# Reshaping a minibinder against a periplasmic heavy metal sensor

The target is a periplasmic heavy metal sensor from Chlorobiales, possibly one domain of it. Its binding site is mostly helical, with methionines, tryptophans and other hydrophobic residues set among many arginines.

Target sequence: MKRIIFFSWLCLIAALPVQAQERTREGLDWTIQQLSARLKLTPEQEKKIEAIIYDTQEALKKDRESAEGNRWALMRAWRERIQEMDAKIESELQDEQKALYEELKKERRERMMQRIRERRGE

The starting binder had 73 residues, forming three helices and a short tail: SDSESREKVNEIFMELAEAFYDVDPDDEDEDEFKKEFERLQKRLAKKYGISEEDVEKIFDLLIDFFFKYPLDL

Folding the sequences together gives this model.
């Protein structure tokens, strides 16, 4: 009885990383589509920016593990990674696209605040 | 009431998020951050009539939220 339940529970745990990976990839595809539409990215720019965002997501996963729950380390890592990502993305953009990206960066704070408000209903 | 409690938590969330966005990783060290954050937690606990531990739990949820949705533009 316990061995069967324990084994079934382990199978569910083992499946979580795969499911999380698939959701991360779908979210990245959505993010790239939104960026491309707003910034009018070329296919070459899309590919480079997708790689930059993917690398940032992977770095944040490692930073979260390394911080071991230290709140300052987590907040600092998040801020530094987003700033690095923004700089790398901007380096791939032309001047008109950079101006549009600045508008997206200003909206990031408000979108985050809106999601915080929506989460309270859960 | 439950409505008042949710509004209280939301307001605390917003104040903590504002503080989170005001952190400059180039200008602050860990000790300064801890002191400033401790002052903020005490102020929020007193303002909203909850424990400092409850403010910390709300902050931990905010951090989890930021790391779960870091790149939604």
């Amino acid at each position: 009885m316990k061995r069967i339940i324990f084994f079934s529970w382990l199978c569910l745990i083992a499946a979580l990383p795969v499911q999380a990976q698939e959701r991360t990839r779908e979210g990245l595809d959505w993010t790239i589509q939104q960026l491309s539409a707003r910034l009018k990215l070329t296919p070459e720019q899309e590919k480079k920016i997708e790689a930059i965002i993917y690398d940032t997501q992977e770095a944040l996963k490692k930073d979260r593990e390394s911080a071991e729950g230290n709140r300052w380390a987590l907040m600092r890592a998040w801020r530094e990674r987003i700033q690095e990502m923004d700089a790398k993305i901007e380096s791939e953009l032309q001047d008109e696209q950079k101006a549009l990206y600045e508008e997206l960066k200003k909206e990031r704070r408000e979108r985050m605040m809106q999601r915080i408000r929506e989460r309270r209903g859960e | 009431s439950d409505s008042e409690s949710r509004e209280k938590v939301n307001e605390i969330f917003m104040e903590l998020a504002e503080a989170f966005y005001d952190v400059d990783p180039d200008d602050e060290d860990e000790d300064e951050f801890k002191k400033e954050f401790e002052r903020l937690q005490k102020r929020l606990a007193k303002k909203y009539g909850i424990s400092e531990e409850d403010v910390e739990k709300i902050f931990d949820l905010l951090i989890d939220f930021f790391f779960k949705y870091p790149l939604d533009l």

All structures and binding effects here were computed, not measured. Each mutant was built from the best design so far, the working design, and compared with it.

## Phe13Met and Phe67Tyr

With methionine in place of Phe13 and tyrosine in place of Phe67, the predicted interaction was greatly strengthened. Tyr67 kept the ring's packing in helix 3 and added a hydrogen bond to the backbone of target Leu74. In helix 1, flexible Met13 reached target Arg119 as well as Ile116. Either could have helped, and both were carried forward.

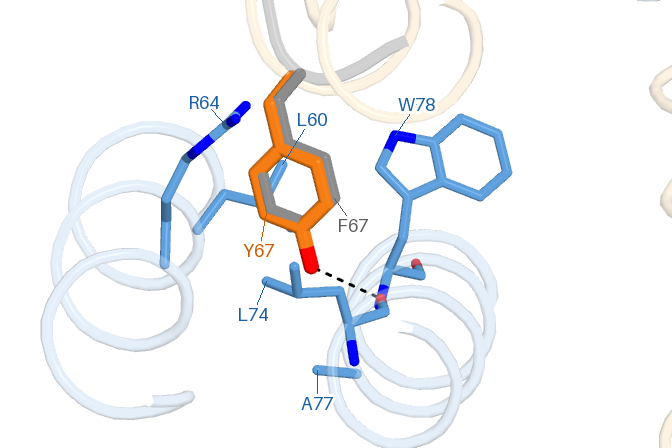
Phe67Tyr near target Leu60, Arg64, Leu74 and Trp78, with the old side chain gray, the new one orange and target residues blue. Only one of the repeated predictions is pictured each time, with dashes for its possible hydrogen bonds; the text goes by what most predictions agree on, which may be fewer bonds.

## Asn10Trp and Lys34Ile

Carrying tryptophan in place of Asn10 and isoleucine in place of Lys34, the binder formed a weaker modelled interaction. Asn10 had hydrogen-bonded to target Arg119 and the Ile116 backbone, whereas tryptophan only packed there. Position 34 touched target Trp72 either way, making the lost bonds the likelier cause.

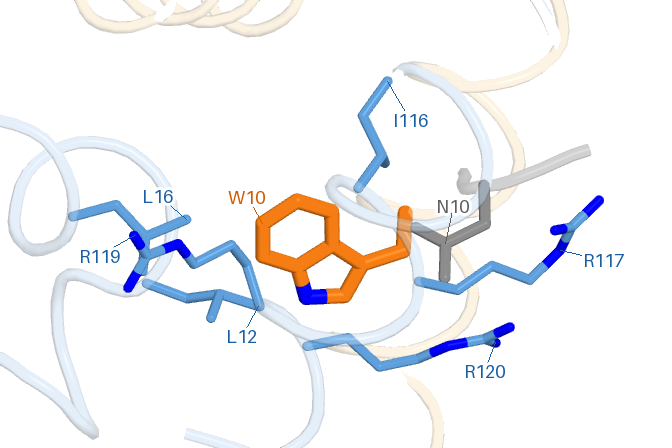
Asn10Trp near target Ile116, Arg119 and Arg120.

## Tyr21Arg and Glu30Ala

Arginine in place of Tyr21, with alanine in place of Glu30, impaired predicted binding. The ring at the end of helix 1 had lain against target Met112 and Met113. Arginine gave up that packing and put a positive charge beside target Arg109, while Ala30 lost a salt bridge to target Arg76.

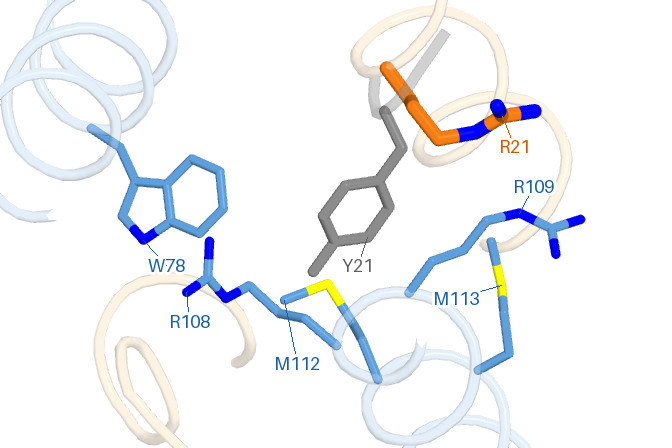
Tyr21Arg near target Arg109, Met112 and Met113.

## Met14Leu and Asp72Gly

Modelled next were leucine in place of Met14 and glycine in place of Asp72, which appeared to enhance binding. Leu14 kept methionine's contacts with target Met113, Ile116 and Arg117. Gly72 traded a salt bridge to target Arg115 for a backbone hydrogen bond to Arg111, perhaps because glycine let the tail bend more freely. Both joined the working design.

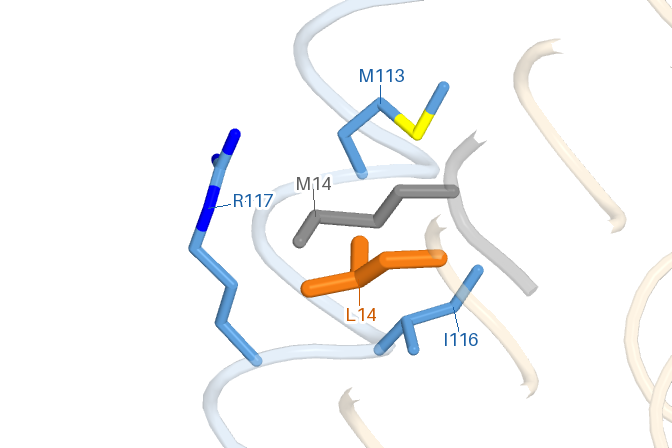
Met14Leu near target Met113, Ile116 and Arg117.

## Tyr21Gln, Tyr69Asp and Leu73Trp

Glutamine in place of Tyr21, aspartate in place of Tyr69 and tryptophan in place of Leu73 seemed unfavorable to binding in the model. Gln21 and Asp69 made polar contacts with target arginines but left target Met113 and Met112, respectively. Trp73 touched more of the target, yet lost a backbone hydrogen bond to its Arg115. As before, removing the ring at 21 may have been costly.

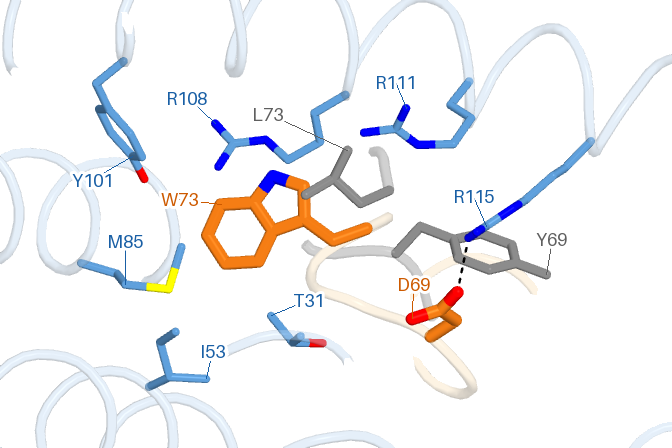
Leu73Trp and Tyr69Asp near target Thr31, Ile53, Met85, Tyr101 and Arg115.

## Leu14Gln and Pro70Asp

With glutamine in place of Leu14 and aspartate in place of Pro70, the predicted interaction was essentially preserved. Glutamine covered the same surface as leucine and hydrogen-bonded to target Arg117. In the tail, position 70 moved from target Met85 to Met112 and Arg115. Neither substitution was kept.

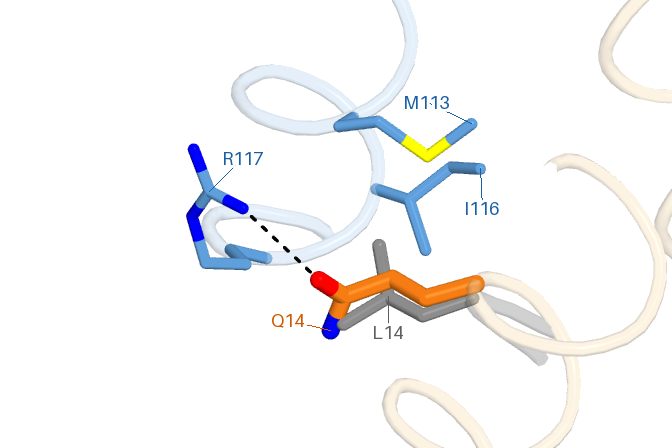
Leu14Gln near target Met113, Ile116 and Arg117.

## Asp22Glu and Lys68Arg

Carrying glutamate in place of Asp22 and arginine in place of Lys68, the binder roughly matched the working design in predicted binding. Glu22 lost the salt bridge to target Arg109. Lys68 had only grazed target Gln57, and its replacement approached the like-charged target Arg23. These contacts do not explain the lack of a penalty.

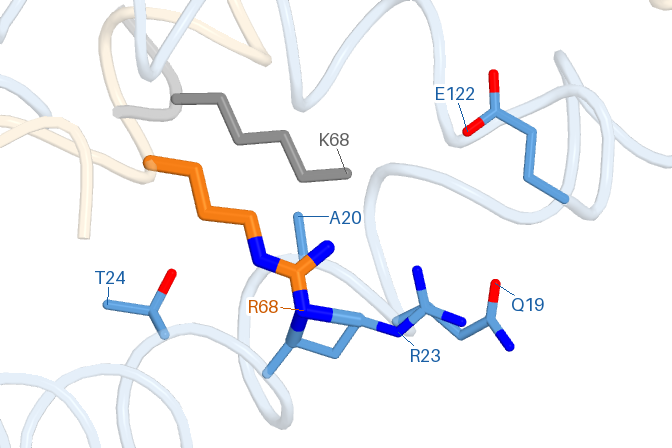
Lys68Arg near target Arg23 and Thr24.

## Glu30Ala and Leu73Ile

Alanine in place of Glu30, with isoleucine in place of Leu73, hardly altered computed binding. Ala30 let go of target Trp72, but binder Phe37 and Phe59 gained contact with it, possibly compensating. Ile73 stayed against target Thr31 and Leu35. This tolerance hints that Tyr21 was the greater loss when Ala30 appeared earlier.

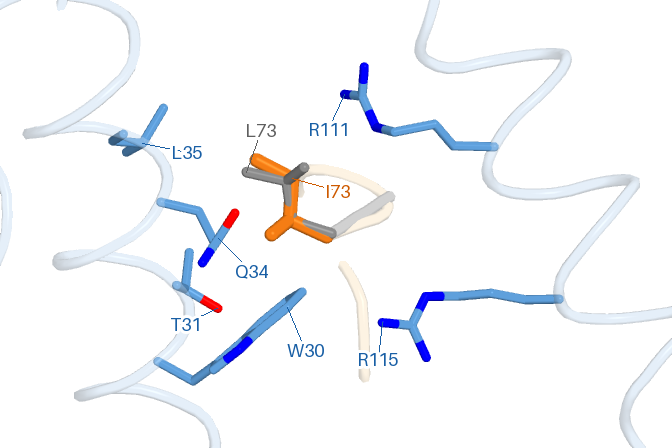
Leu73Ile near target Trp30, Thr31, Gln34 and Leu35.

## Glu30Tyr and Phe66Ile

Tyrosine in place of Glu30 and isoleucine in place of Phe66 appeared to leave modelled binding unaffected. Both positions lost a hydrogen bond but kept their packing, Tyr30 against target Trp72 and Ile66 against target Trp78 and Met112. Hydrophobic bulk may be enough at 66.

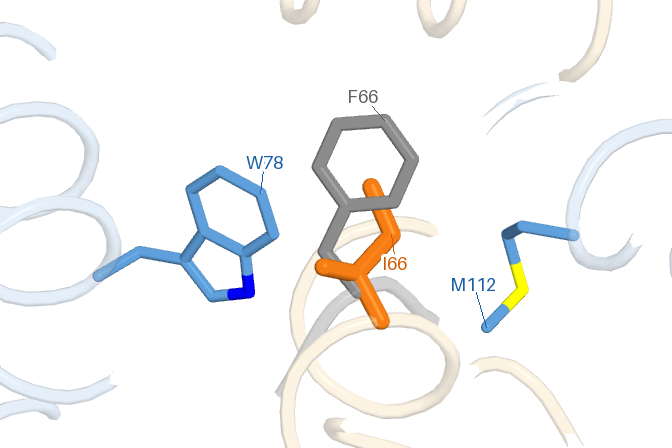
Phe66Ile near target Trp78 and Met112.

## Val23Glu and Phe33Met

Glutamate in place of Val23 and methionine in place of Phe33 seemed inconsequential for predicted binding. Loop residue 23 exchanged a backbone hydrogen bond to target Arg79 for salt bridges with Arg76 and Arg79. Met33 kept target Trp72 but lost Met75, so gains and losses may have cancelled.

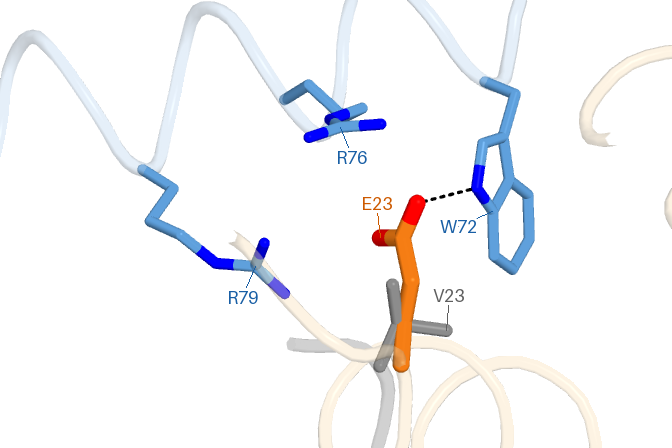
Val23Glu near target Arg76 and Arg79.

## Arg6Glu, Phe65Leu and Tyr67Glu

With glutamate in place of Arg6, leucine in place of Phe65 and glutamate in place of Tyr67, the predicted interaction was strengthened. In helix 1, Arg6 had rested against target Arg120, whereas Glu6 formed a salt bridge with target Arg119 and bonded to the Gly121 backbone. Glu67 gave up the ring's packing for a salt bridge with target Arg64, and Leu65 only brushed the surface that phenylalanine had covered. Better charge pairing may have outweighed the lost packing. All three were carried forward.

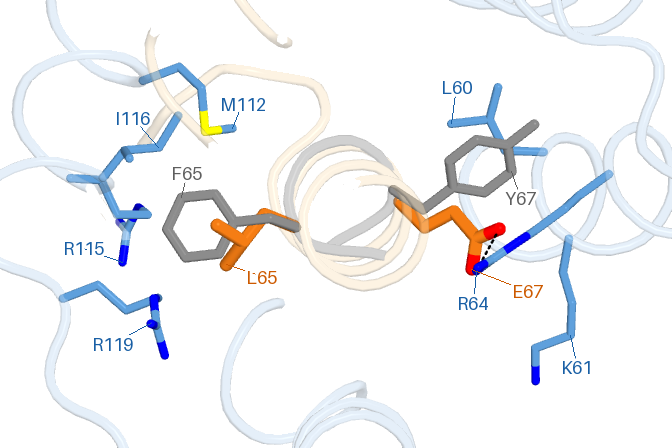
Tyr67Glu and Phe65Leu near target Lys61, Arg64, Met112 and Arg115, with the old binder laid onto the new pose.

## Ala17Glu and Phe33Ile

Carrying glutamate in place of Ala17 and isoleucine in place of Phe33, the binder formed a far weaker computed interaction. Alanine had sat against target Met113. Glutamate paired with target Arg109 instead, and neighboring helix 1 residues lost packing, suggesting a poor fit for a long, charged side chain. Ile33 also lost contact with target Arg71.

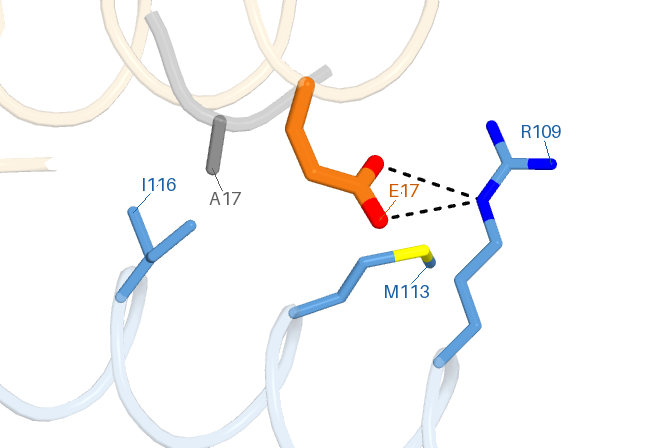
Ala17Glu near target Arg109 and Met113.

## Lys68Pro and Leu73Ile

Proline in place of Lys68, with isoleucine in place of Leu73, severely impaired predicted binding. Position 68 lost contact with target Arg23, and Ile73 slipped off target Thr31 and Leu35. Since Ile73 had been tolerated in an earlier design, suspicion falls on proline, which may have distorted the end of helix 3 and the tail.

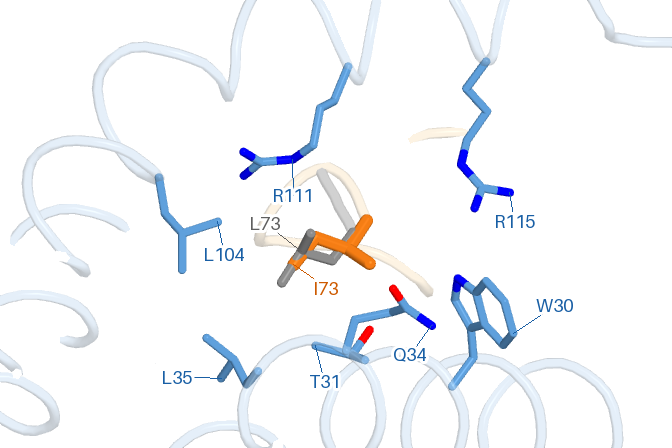
Leu73Ile near target Thr31, Gln34, Leu35 and Arg111.

## Asn10Thr, Arg39Lys and Leu71Phe

Threonine in place of Asn10, lysine in place of Arg39 and phenylalanine in place of Leu71 appeared to weaken modelled binding. Thr10 still bonded to target Arg119 but lost asparagine's hydrogen bonds to the target backbone, echoing Trp10. Phe71 packed more widely but lost a backbone bond to target Arg111. Position 39 made no lasting contact either way.

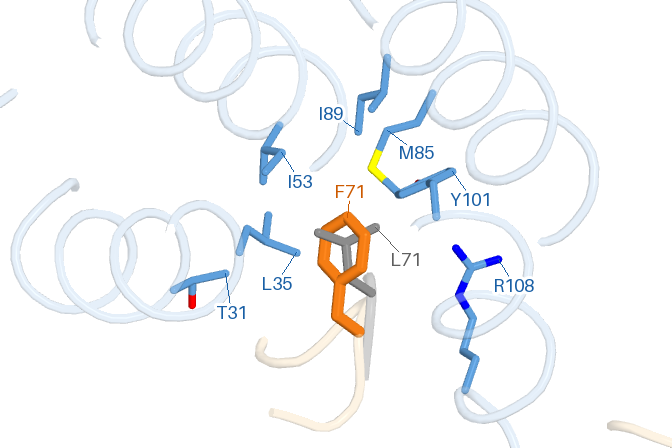
Leu71Phe near target Leu35, Ile53, Met85 and Tyr101.

## Glu67Tyr, Leu71Phe and Leu73Gln

Tyrosine in place of Glu67, phenylalanine in place of Leu71 and glutamine in place of Leu73 seemed to make little difference to predicted binding. Tyr67 traded its salt bridge for its former packing, Phe71 remained against target Ile53 and Met85, and Gln73 left target Leu35 for Trp30. The whole binder shifted, making individual effects hard to read.

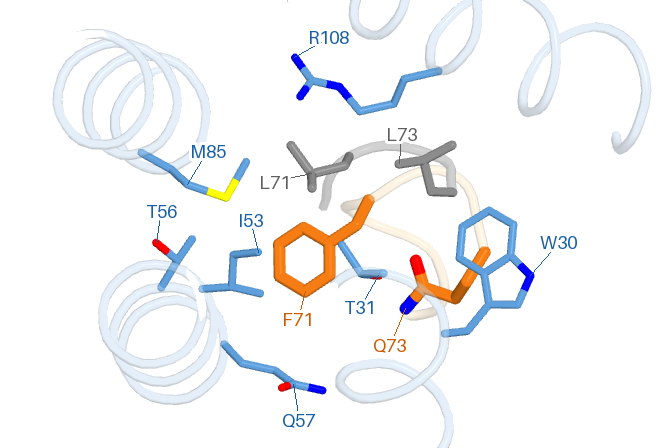
Leu71Phe and Leu73Gln near target Trp30, Ile53, Gln57 and Met85.

## Asp60Val and Leu73Phe

With valine in place of Asp60 and phenylalanine in place of Leu73, the computed interaction was roughly preserved. Val60 lost the salt bridge to target Arg64, while Phe73 reached further, to target Arg38 and Leu104, perhaps offsetting that loss. Neither was kept.

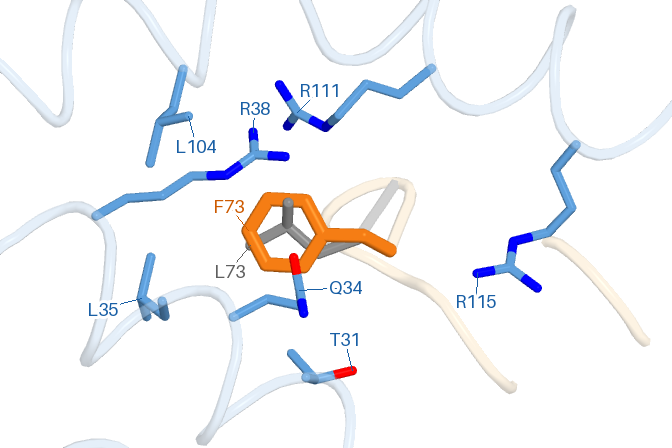
Leu73Phe near target Leu35, Arg38 and Leu104.

## What this target wants from a binder

The best design carried Glu6, Met13, Leu14, Leu65, Glu67 and Gly72, and was predicted to bind far better than the starting one: SDSESEEKVNEIMLELAEAFYDVDPDDEDEDEFKKEFERLQKRLAKKYGISEEDVEKIFDLLIDLFEKYPLGL

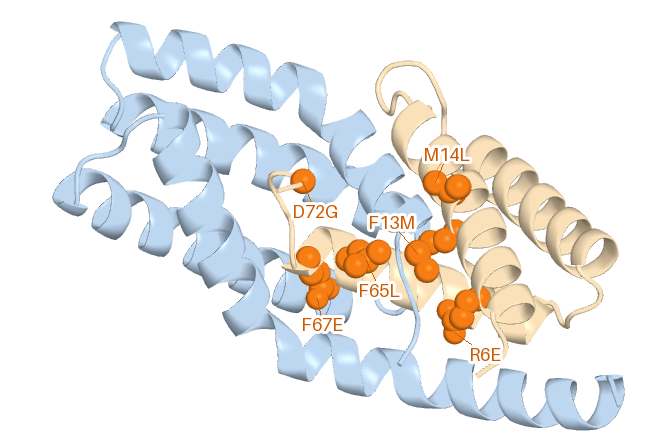
The final complex, with the target pale blue, the binder pale orange and side chains that differ from the start as orange spheres.

Substitutions always came in groups, so single-position lessons are inferences. Along binder helix 1, the predictions favor asparagine at 10 to bond with the target backbone, and Met13, Leu14, a small Ala17 and an aromatic Tyr21 over the target's Met112, Met113 and Ile116 patch.

They also favor acids at binder positions 6 and 67, facing target Arg119 and Arg64, although tyrosine served at 67 too. In the tail, they favor glycine at 72, with leucines at 71 and 73 against target Ile53, Met85 and Leu35. Larger residues there brought no evident gain, while binder positions 30 and 66 tolerated change.

The predictions argue against replacing binder Asn10 or Tyr21, placing glutamate at 17, or putting proline at 68. Even on this arginine-rich surface, a new salt bridge did not guarantee better predicted binding.